# Nanobody side chains against an HPr domain-containing protein

The target was an HPr domain-containing protein from Eubacteriales.

Target sequence: MTSMLVKFEQPEQVVDFVNTLSHYDCDADIKYGSRMVDAKSVLGVLYLAVSRTVELILHIDEDGSGDIKNRLAKFAV

Starting nanobody, numbered sequentially along the chain: EVQLVESGGGLVRAGGSLRLSCAASLRSSTFSIFSMGWFRQDPGKEREFVAAINWNSGSTSYPDSVKGRFTISKDNARNAVYLQMNNLKPEDTAVYYCAVVVLWPGTLALEIYWGQGTQVTVSS

Folding the sequences together gives this model.
């Protein structure tokens, strides 16, 4: 399991993020404080994460996470 | 303009079931639904995510608190979603709000629209 900080300045970035993430089989969550949503849910991510720095939690081994983190780097803080 | 009409709430004993329905009424020029889902809220607290379905893929999402007990489904022709709630517990008591994510083609803005809410009460 690994994580990175992400931020979406515009709601449209959420669709791009969810589409990108959906190419990977791993489970993923967006966390903000005590609240958590499935990172593959457009509604959940849009509700919780827009205009905030949030934690993306990827349920994948760190050794295998390089490709997915590189593809998501445009959302990274 | 988007309007959401919820139904199906009520009073049920613990262990019982309810089915919520929500339809989006689309009155103006063309726009796209990206997702629909359900939140719930106790007075004085933040709305809690309950279930969502991505419109194109049909993929569903649930928090651990309801996973295995609640099932969301959609009807594309009616722009509607349904929440089947089984094995209800007193802690599921809340006002349940339907939500829809739409894209406005003129501005390319994604917006969440909310329903009026329907009360679900689970007695012990």
């Amino acid at each position: 399991m690994t994580s990175m900080l992400v931020k979406f300045e515009q709601p449209e970035q959420v669709v791009d993020f969810v589409n990108t993430l959906s190419h990977y089989d791993c489970d993923a969550d967006i966390k903000y404080g005590s609240r958590m949503v499935d990172a593959k849910s457009v509604l959940g991510v849009l509700y919780l994460a827009v205009s905030r720095t949030v934690e993306l939690i990827l349920h994948i081994d760190e050794d295998g996470s390089g490709d997915i983190k590189n593809r998501l780097a445009k959302f990274a803080v | 303009e988007v309007q959401l009409v919820e139904s199906g709430g009520g009073l049920v004993r613990a262990g019982g079931s309810l089915r919520l329905s929500c339809a989006a009424s689309l009155r103006s020029s063309t726009f796209s639904i990206f997702s629909m889902g359900w939140f719930r809220q106790d007075p004085g607290k933040e709305r809690e995510f309950v279930a969502a379905i991505n419109w194109n893929s049909g993929s569903t999402s649930y928090p651990d608190s309801v996973k295995g007990r609640f099932t969301i489904s959609k009807d594309n022709a009616r722009n509607a979603v349904y929440l089947q709630m089984n094995n209800l517990k007193p802690e599921d008591t809340a006002v349940y709000y339907c939500a829809v994510v739409v894209l406005w083609p003129g501005t390319l803005a994604l917006e969440i629209y909310w329903g009026q809410g329907t009360q679900v009460t689970v007695s012990s």

All structures and changes in binding described here are computational predictions, not experimental observations.

## CDR1 and the base of CDR3

The first step, Ser35Thr, changed a CDR1 serine that lay against Val42 and Leu43 in a helix of the target. The replacement was expected to hurt binding severely, and the starting design remained the template. The variant could not be placed on the target with confidence. Threonine adds only a methyl group, which suggested very little spare room here.

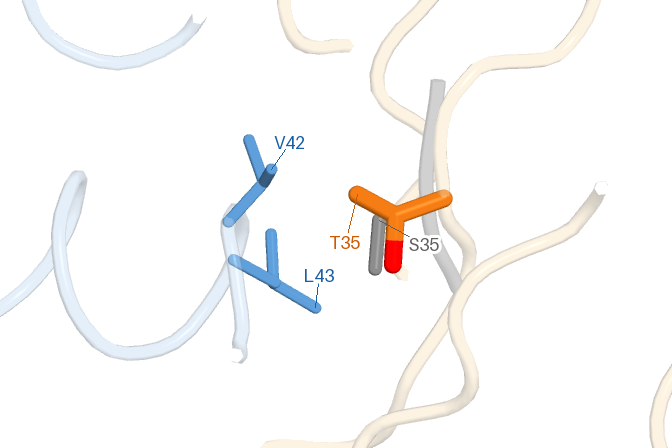
Ser35Thr beside target Val42 and Leu43, with the old side chain in gray, the new one in orange and target residues in blue. These views use one predicted model apiece and draw its polar contacts as dashes; some don't hold up in repeat predictions, and the text doesn't count them.

Next door in CDR1, Phe34Thr replaced a ring that rested on the target's Val15. This was expected to hurt badly, so the phenylalanine stayed. No reliable complex emerged. A short, polar side chain probably could neither cover the valine nor support the loop as the ring had.

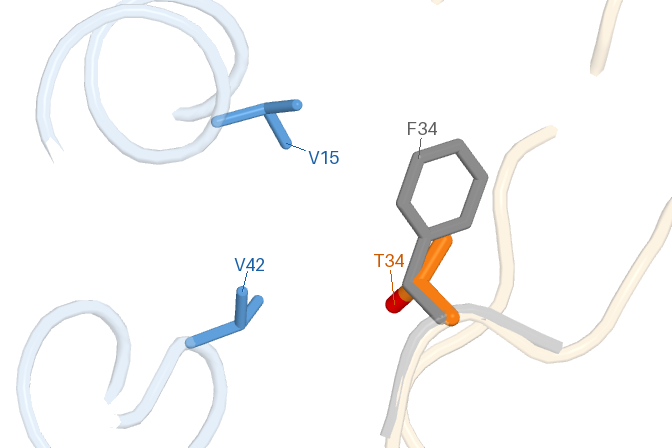
Phe34Thr, laid onto the template's pose, with target Val15 and Val42.

Ala99Val enlarged a residue at the base of CDR3 whose methyl group touched target Leu43. A large loss of affinity was expected, and the template was unchanged. The variant's position on the target was uncertain. Valine suits a leucine chemically, so its branched bulk was the likelier problem.

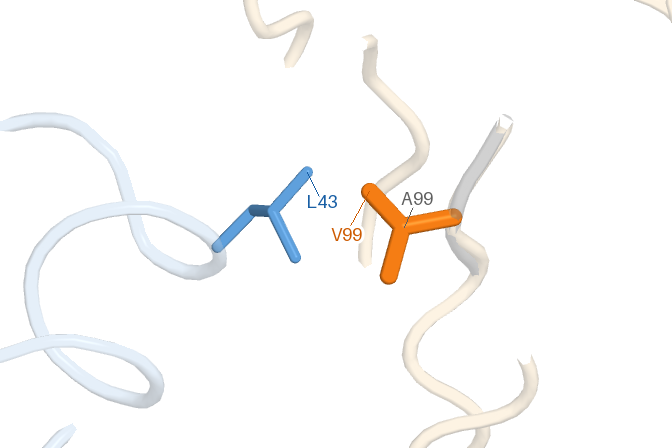
Ala99Val, laid onto the template's pose, with target Leu43.

Ala99Leu put a longer side chain, branched farther from the backbone, in place of the same alanine facing target Leu43. It too was expected to hurt greatly and was dropped. Again there was no dependable binding mode. Together, the two variants suggested that the alanine already filled the available space.

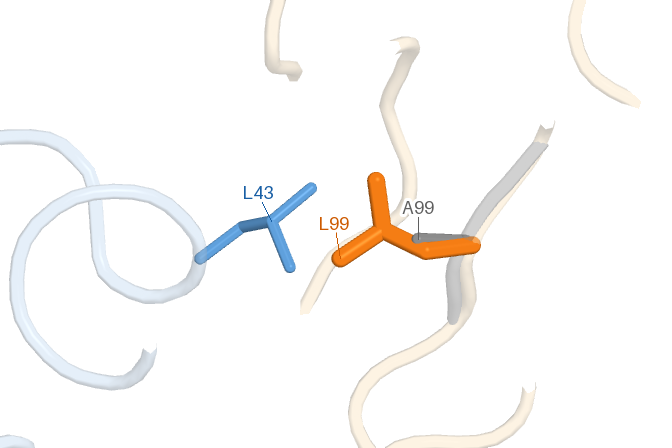
Ala99Leu, laid onto the template's pose, with target Leu43.

## CDR3 and CDR2 along the target's helices

Farther along CDR3, Leu110Ile rearranged a side chain that sat against target Pro11. The replacement was expected to help, and this variant became the template. Ile110 kept the proline contact and also reached target Glu12, while the binder's Ile112 lost its contact with target Tyr47. With size and hydrophobicity essentially unchanged, the gain probably came from a shape that better matched the start of this helix.

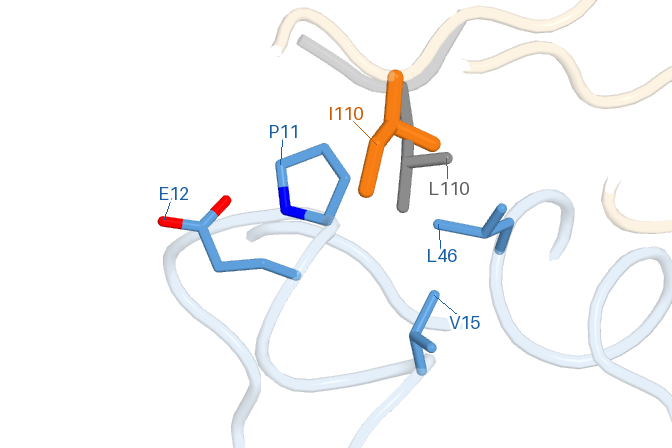
Leu110Ile with target Pro11, Glu12, Val15 and Leu46.

In CDR2, Ala52Leu extended another alanine in contact with target Leu43. This step was expected to hurt severely and was not carried forward. The model found no convincing arrangement of the two proteins. As at binder position 99, added bulk probably left the target's leucine nowhere to sit.

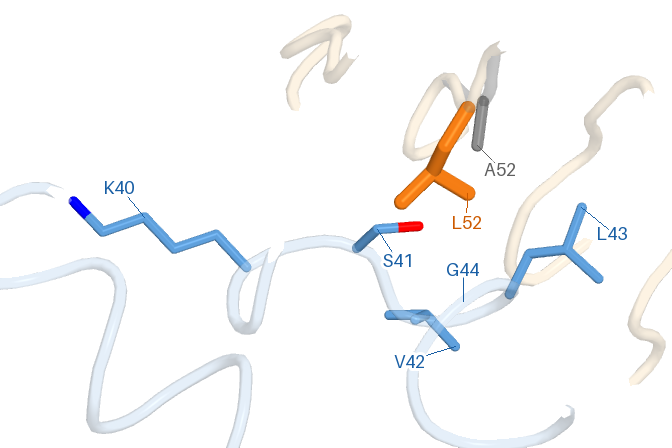
Ala52Leu, laid onto the template's pose, with target Lys40, Ser41, Val42, Leu43 and Gly44.

Ile112Leu altered the branching of a CDR3 residue that leaned on target Leu43 and Leu46. It was expected to make little difference, so the template kept isoleucine. Leu112 only grazed those leucines and target Tyr47. An aliphatic side chain of the same size apparently served about as well, despite the lighter contact.

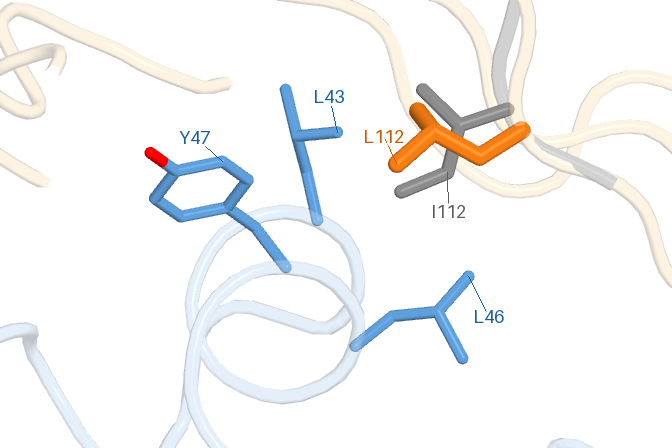
Ile112Leu with target Leu43, Leu46 and Tyr47.

Ser35Gln returned to the CDR1 serine, which in this template lay against target Val42. The expectation was that it would hurt a great deal, and it was set aside. No trustworthy complex was obtained. Glutamine is flexible, but it probably forced both extra volume and a polar amide into a tight, nonpolar spot.

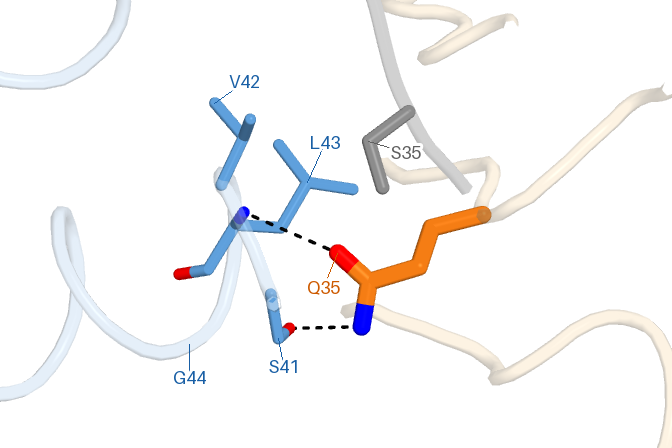
Ser35Gln with target Ser41, Val42, Leu43 and Gly44.

Ile112Val removed one carbon from the side chain touching target Leu43 and Leu46. The shortening was expected to hurt, leaving the template as it was. Val112 made only faint contact with the two leucines. Leu112 had also touched them lightly without a penalty, so the contacts alone did not explain the difference; the lost hydrophobic volume may have mattered.

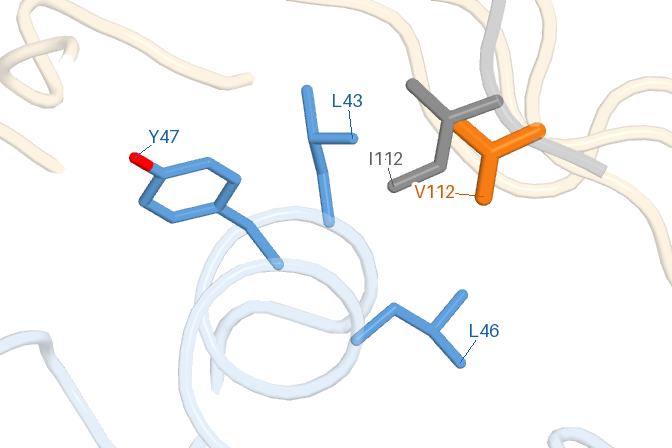
Ile112Val with target Leu43, Leu46 and Tyr47.

With Ile112Tyr, an aromatic ring took the place of that isoleucine beside target Leu43 and Leu46. This was expected to hurt far more, and isoleucine was retained. Tyr112 held no lasting contact with the target, although the binder's framework residue Arg47 now lay against target Tyr47. The ring was probably too large and rigid to fit against the leucines.

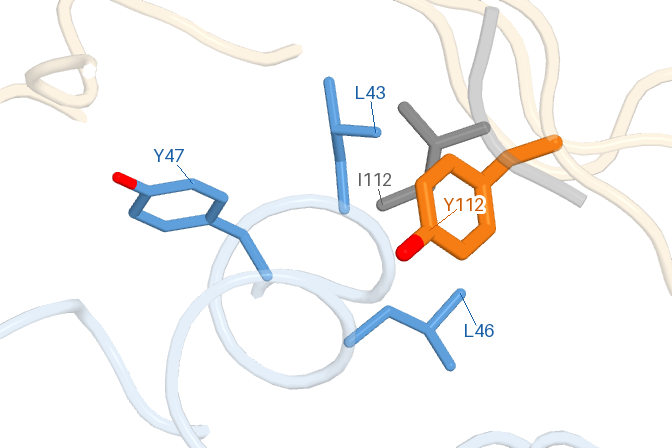
Ile112Tyr with target Leu43, Leu46 and Tyr47.

## CDR2 beside the target's Asp38

Thr60His changed a CDR2 residue that only brushed Asp38, on a strand of the target. The expected effect was neutral, and the replacement was not adopted. His60 had no persistent partner on the target. The position probably contributed too little for the exchange to matter.

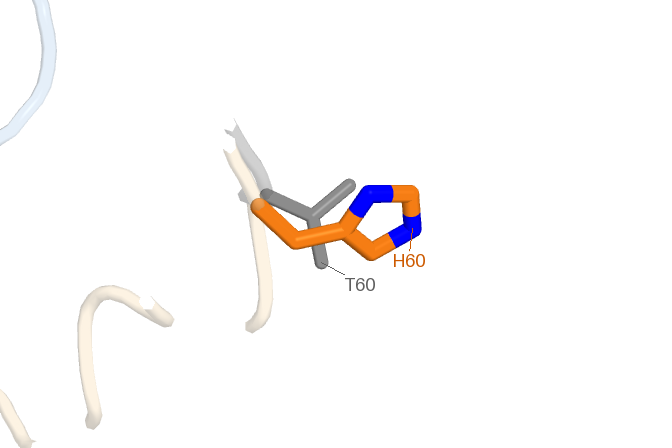
Thr60His, with no target residue near enough to be drawn.

Ser59Tyr replaced the neighboring serine, which had made no consistent contact with the target. It was expected to help, and the template now carried both Ile110 and Tyr59. The tyrosine hydrogen-bonded to target Asp38 and packed against both that residue and Lys40. The binder's Asn54 also gained contact with target Val42. Tyrosine probably bridged a gap that serine could not, offering its hydroxyl to the carboxylate and its ring to the lysine's aliphatic stem.

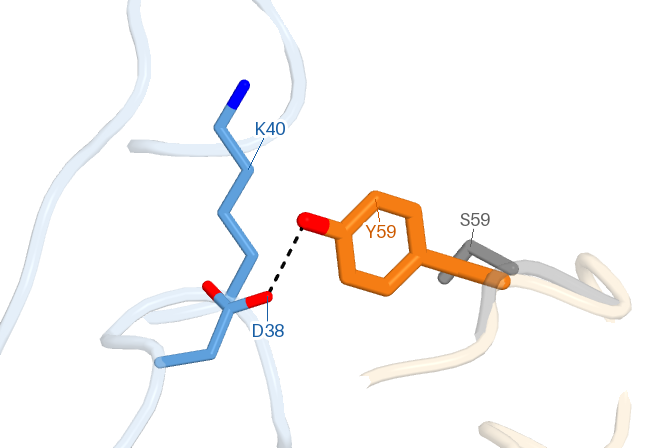
Ser59Tyr with target Asp38 and Lys40.

## The CDRs across the binding face

Ser35Arg introduced a long, charged side chain where the serine touched target Val42 and Leu43. The replacement was expected to hurt sharply and was discarded. The predicted complex was again unreliable. Burying a charge here would be costly, but threonine and glutamine had also fared badly, so size was the likeliest common cause.

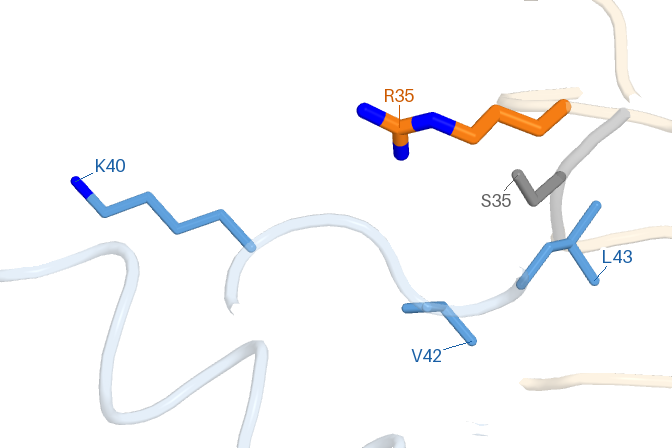
Ser35Arg with target Lys40, Val42 and Leu43.

Ile110Asn made a polar residue of the isoleucine resting on target Pro11 and Glu12. This step was expected to hurt, so Ile110 remained. Asn110 kept no regular contact with the target. Leucine and isoleucine had both reached the proline, suggesting that this patch favored a hydrocarbon surface over an amide.

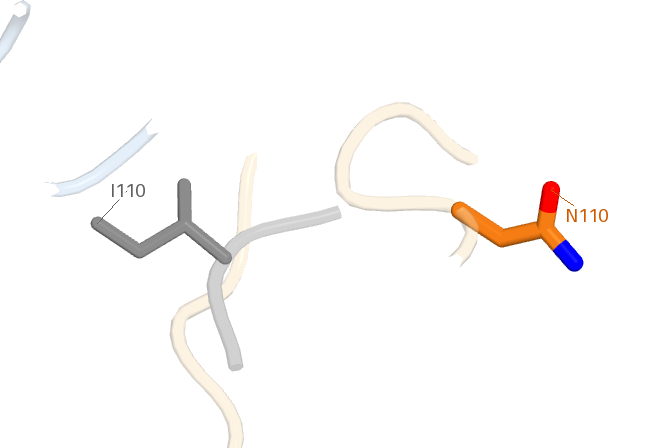
Ile110Asn, with the old binder laid onto the new pose and no target residue near enough to be drawn.

Val101Phe enlarged a CDR3 residue nestled against target Leu43 and Leu46. It was expected to hurt heavily, and the template kept valine. Phe101 still touched target Leu46 and reached Pro11, Val15 and Val42, but it lost Leu43. The wider reach may have come at the cost of the close fit around that leucine.

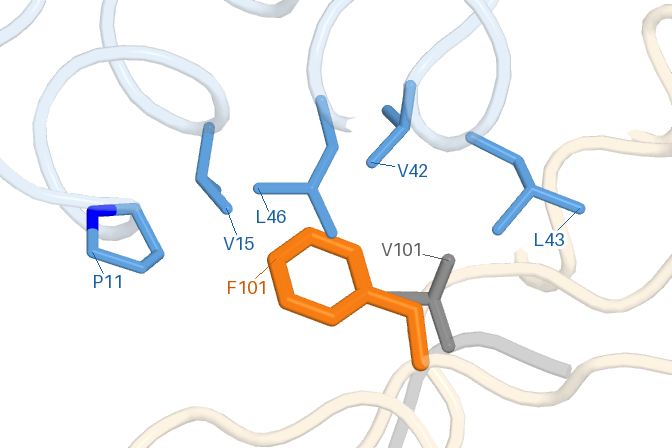
Val101Phe with target Pro11, Val15, Val42, Leu43 and Leu46.

In CDR2, Ser61His replaced a serine that touched target Asp38 and hydrogen-bonded to it. This was expected to hurt greatly, and the serine stayed. His61 preserved both interactions and added contacts with target Lys40 and Ser41, so the contacts did not account for the loss. Crowding by the ring was one possibility.

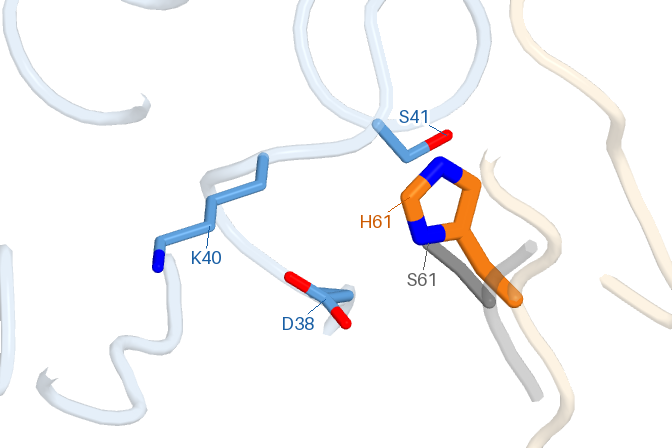
Ser61His with target Asp38, Lys40 and Ser41.

## The assembled interface

The best design carried Ser59Tyr/Leu110Ile. Together these replacements were expected to help greatly relative to the start, and the interface was predicted with confidence.

Final nanobody: EVQLVESGGGLVRAGGSLRLSCAASLRSSTFSIFSMGWFRQDPGKEREFVAAINWNSGYTSYPDSVKGRFTISKDNARNAVYLQMNNLKPEDTAVYYCAVVVLWPGTLAIEIYWGQGTQVTVSS

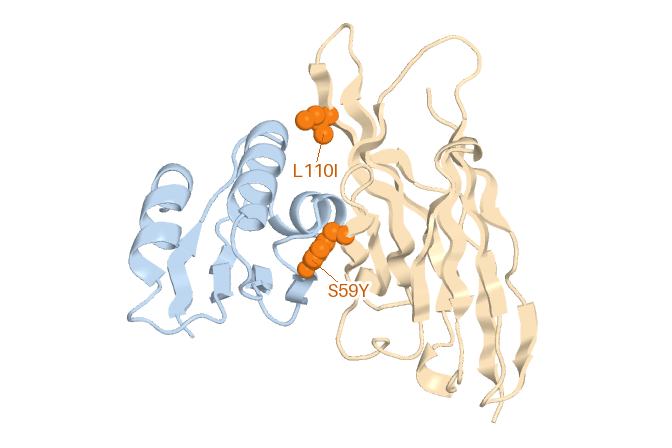
The final complex, with the target in pale blue, the binder in pale orange and the side chains that differ from the start as orange spheres.

## What the target asks of a binder

The predictions favored a close, mostly hydrophobic fit around target Leu43, formed by the binder's Ser35, Phe39, Ala52, Ala99, Val101 and Ile112. Binder positions 35, 52 and 99 did best with their very small side chains, 101 with compact valine, and 112 with isoleucine or leucine. On the target's other contacted helix, the model preferred the binder's Phe34 over Val15 and its Ile110 against Pro11 and Glu12.

At the polar edge, target Asp38 was best served by two binder hydroxyls, a long-reaching one on Tyr59 and a short one on Ser61. The binder's Asn54 hydrogen-bonded to the backbone of target Lys40 and Val42.

Framework residues completed the modelled interface, though none was varied. Phe49 covered target Val37 and Gly44, Phe39 and Trp114 met target Tyr47, Arg47 made a backbone hydrogen bond with that tyrosine, and Glu46 formed a salt bridge with target Arg35.

The predictions argued against extra bulk around target Leu43 or at binder position 61, against shortening Ile112, and against small polar side chains at binder positions 34 and 110. They favored adding size where a residue had yet to reach the target and a suitable partner lay nearby.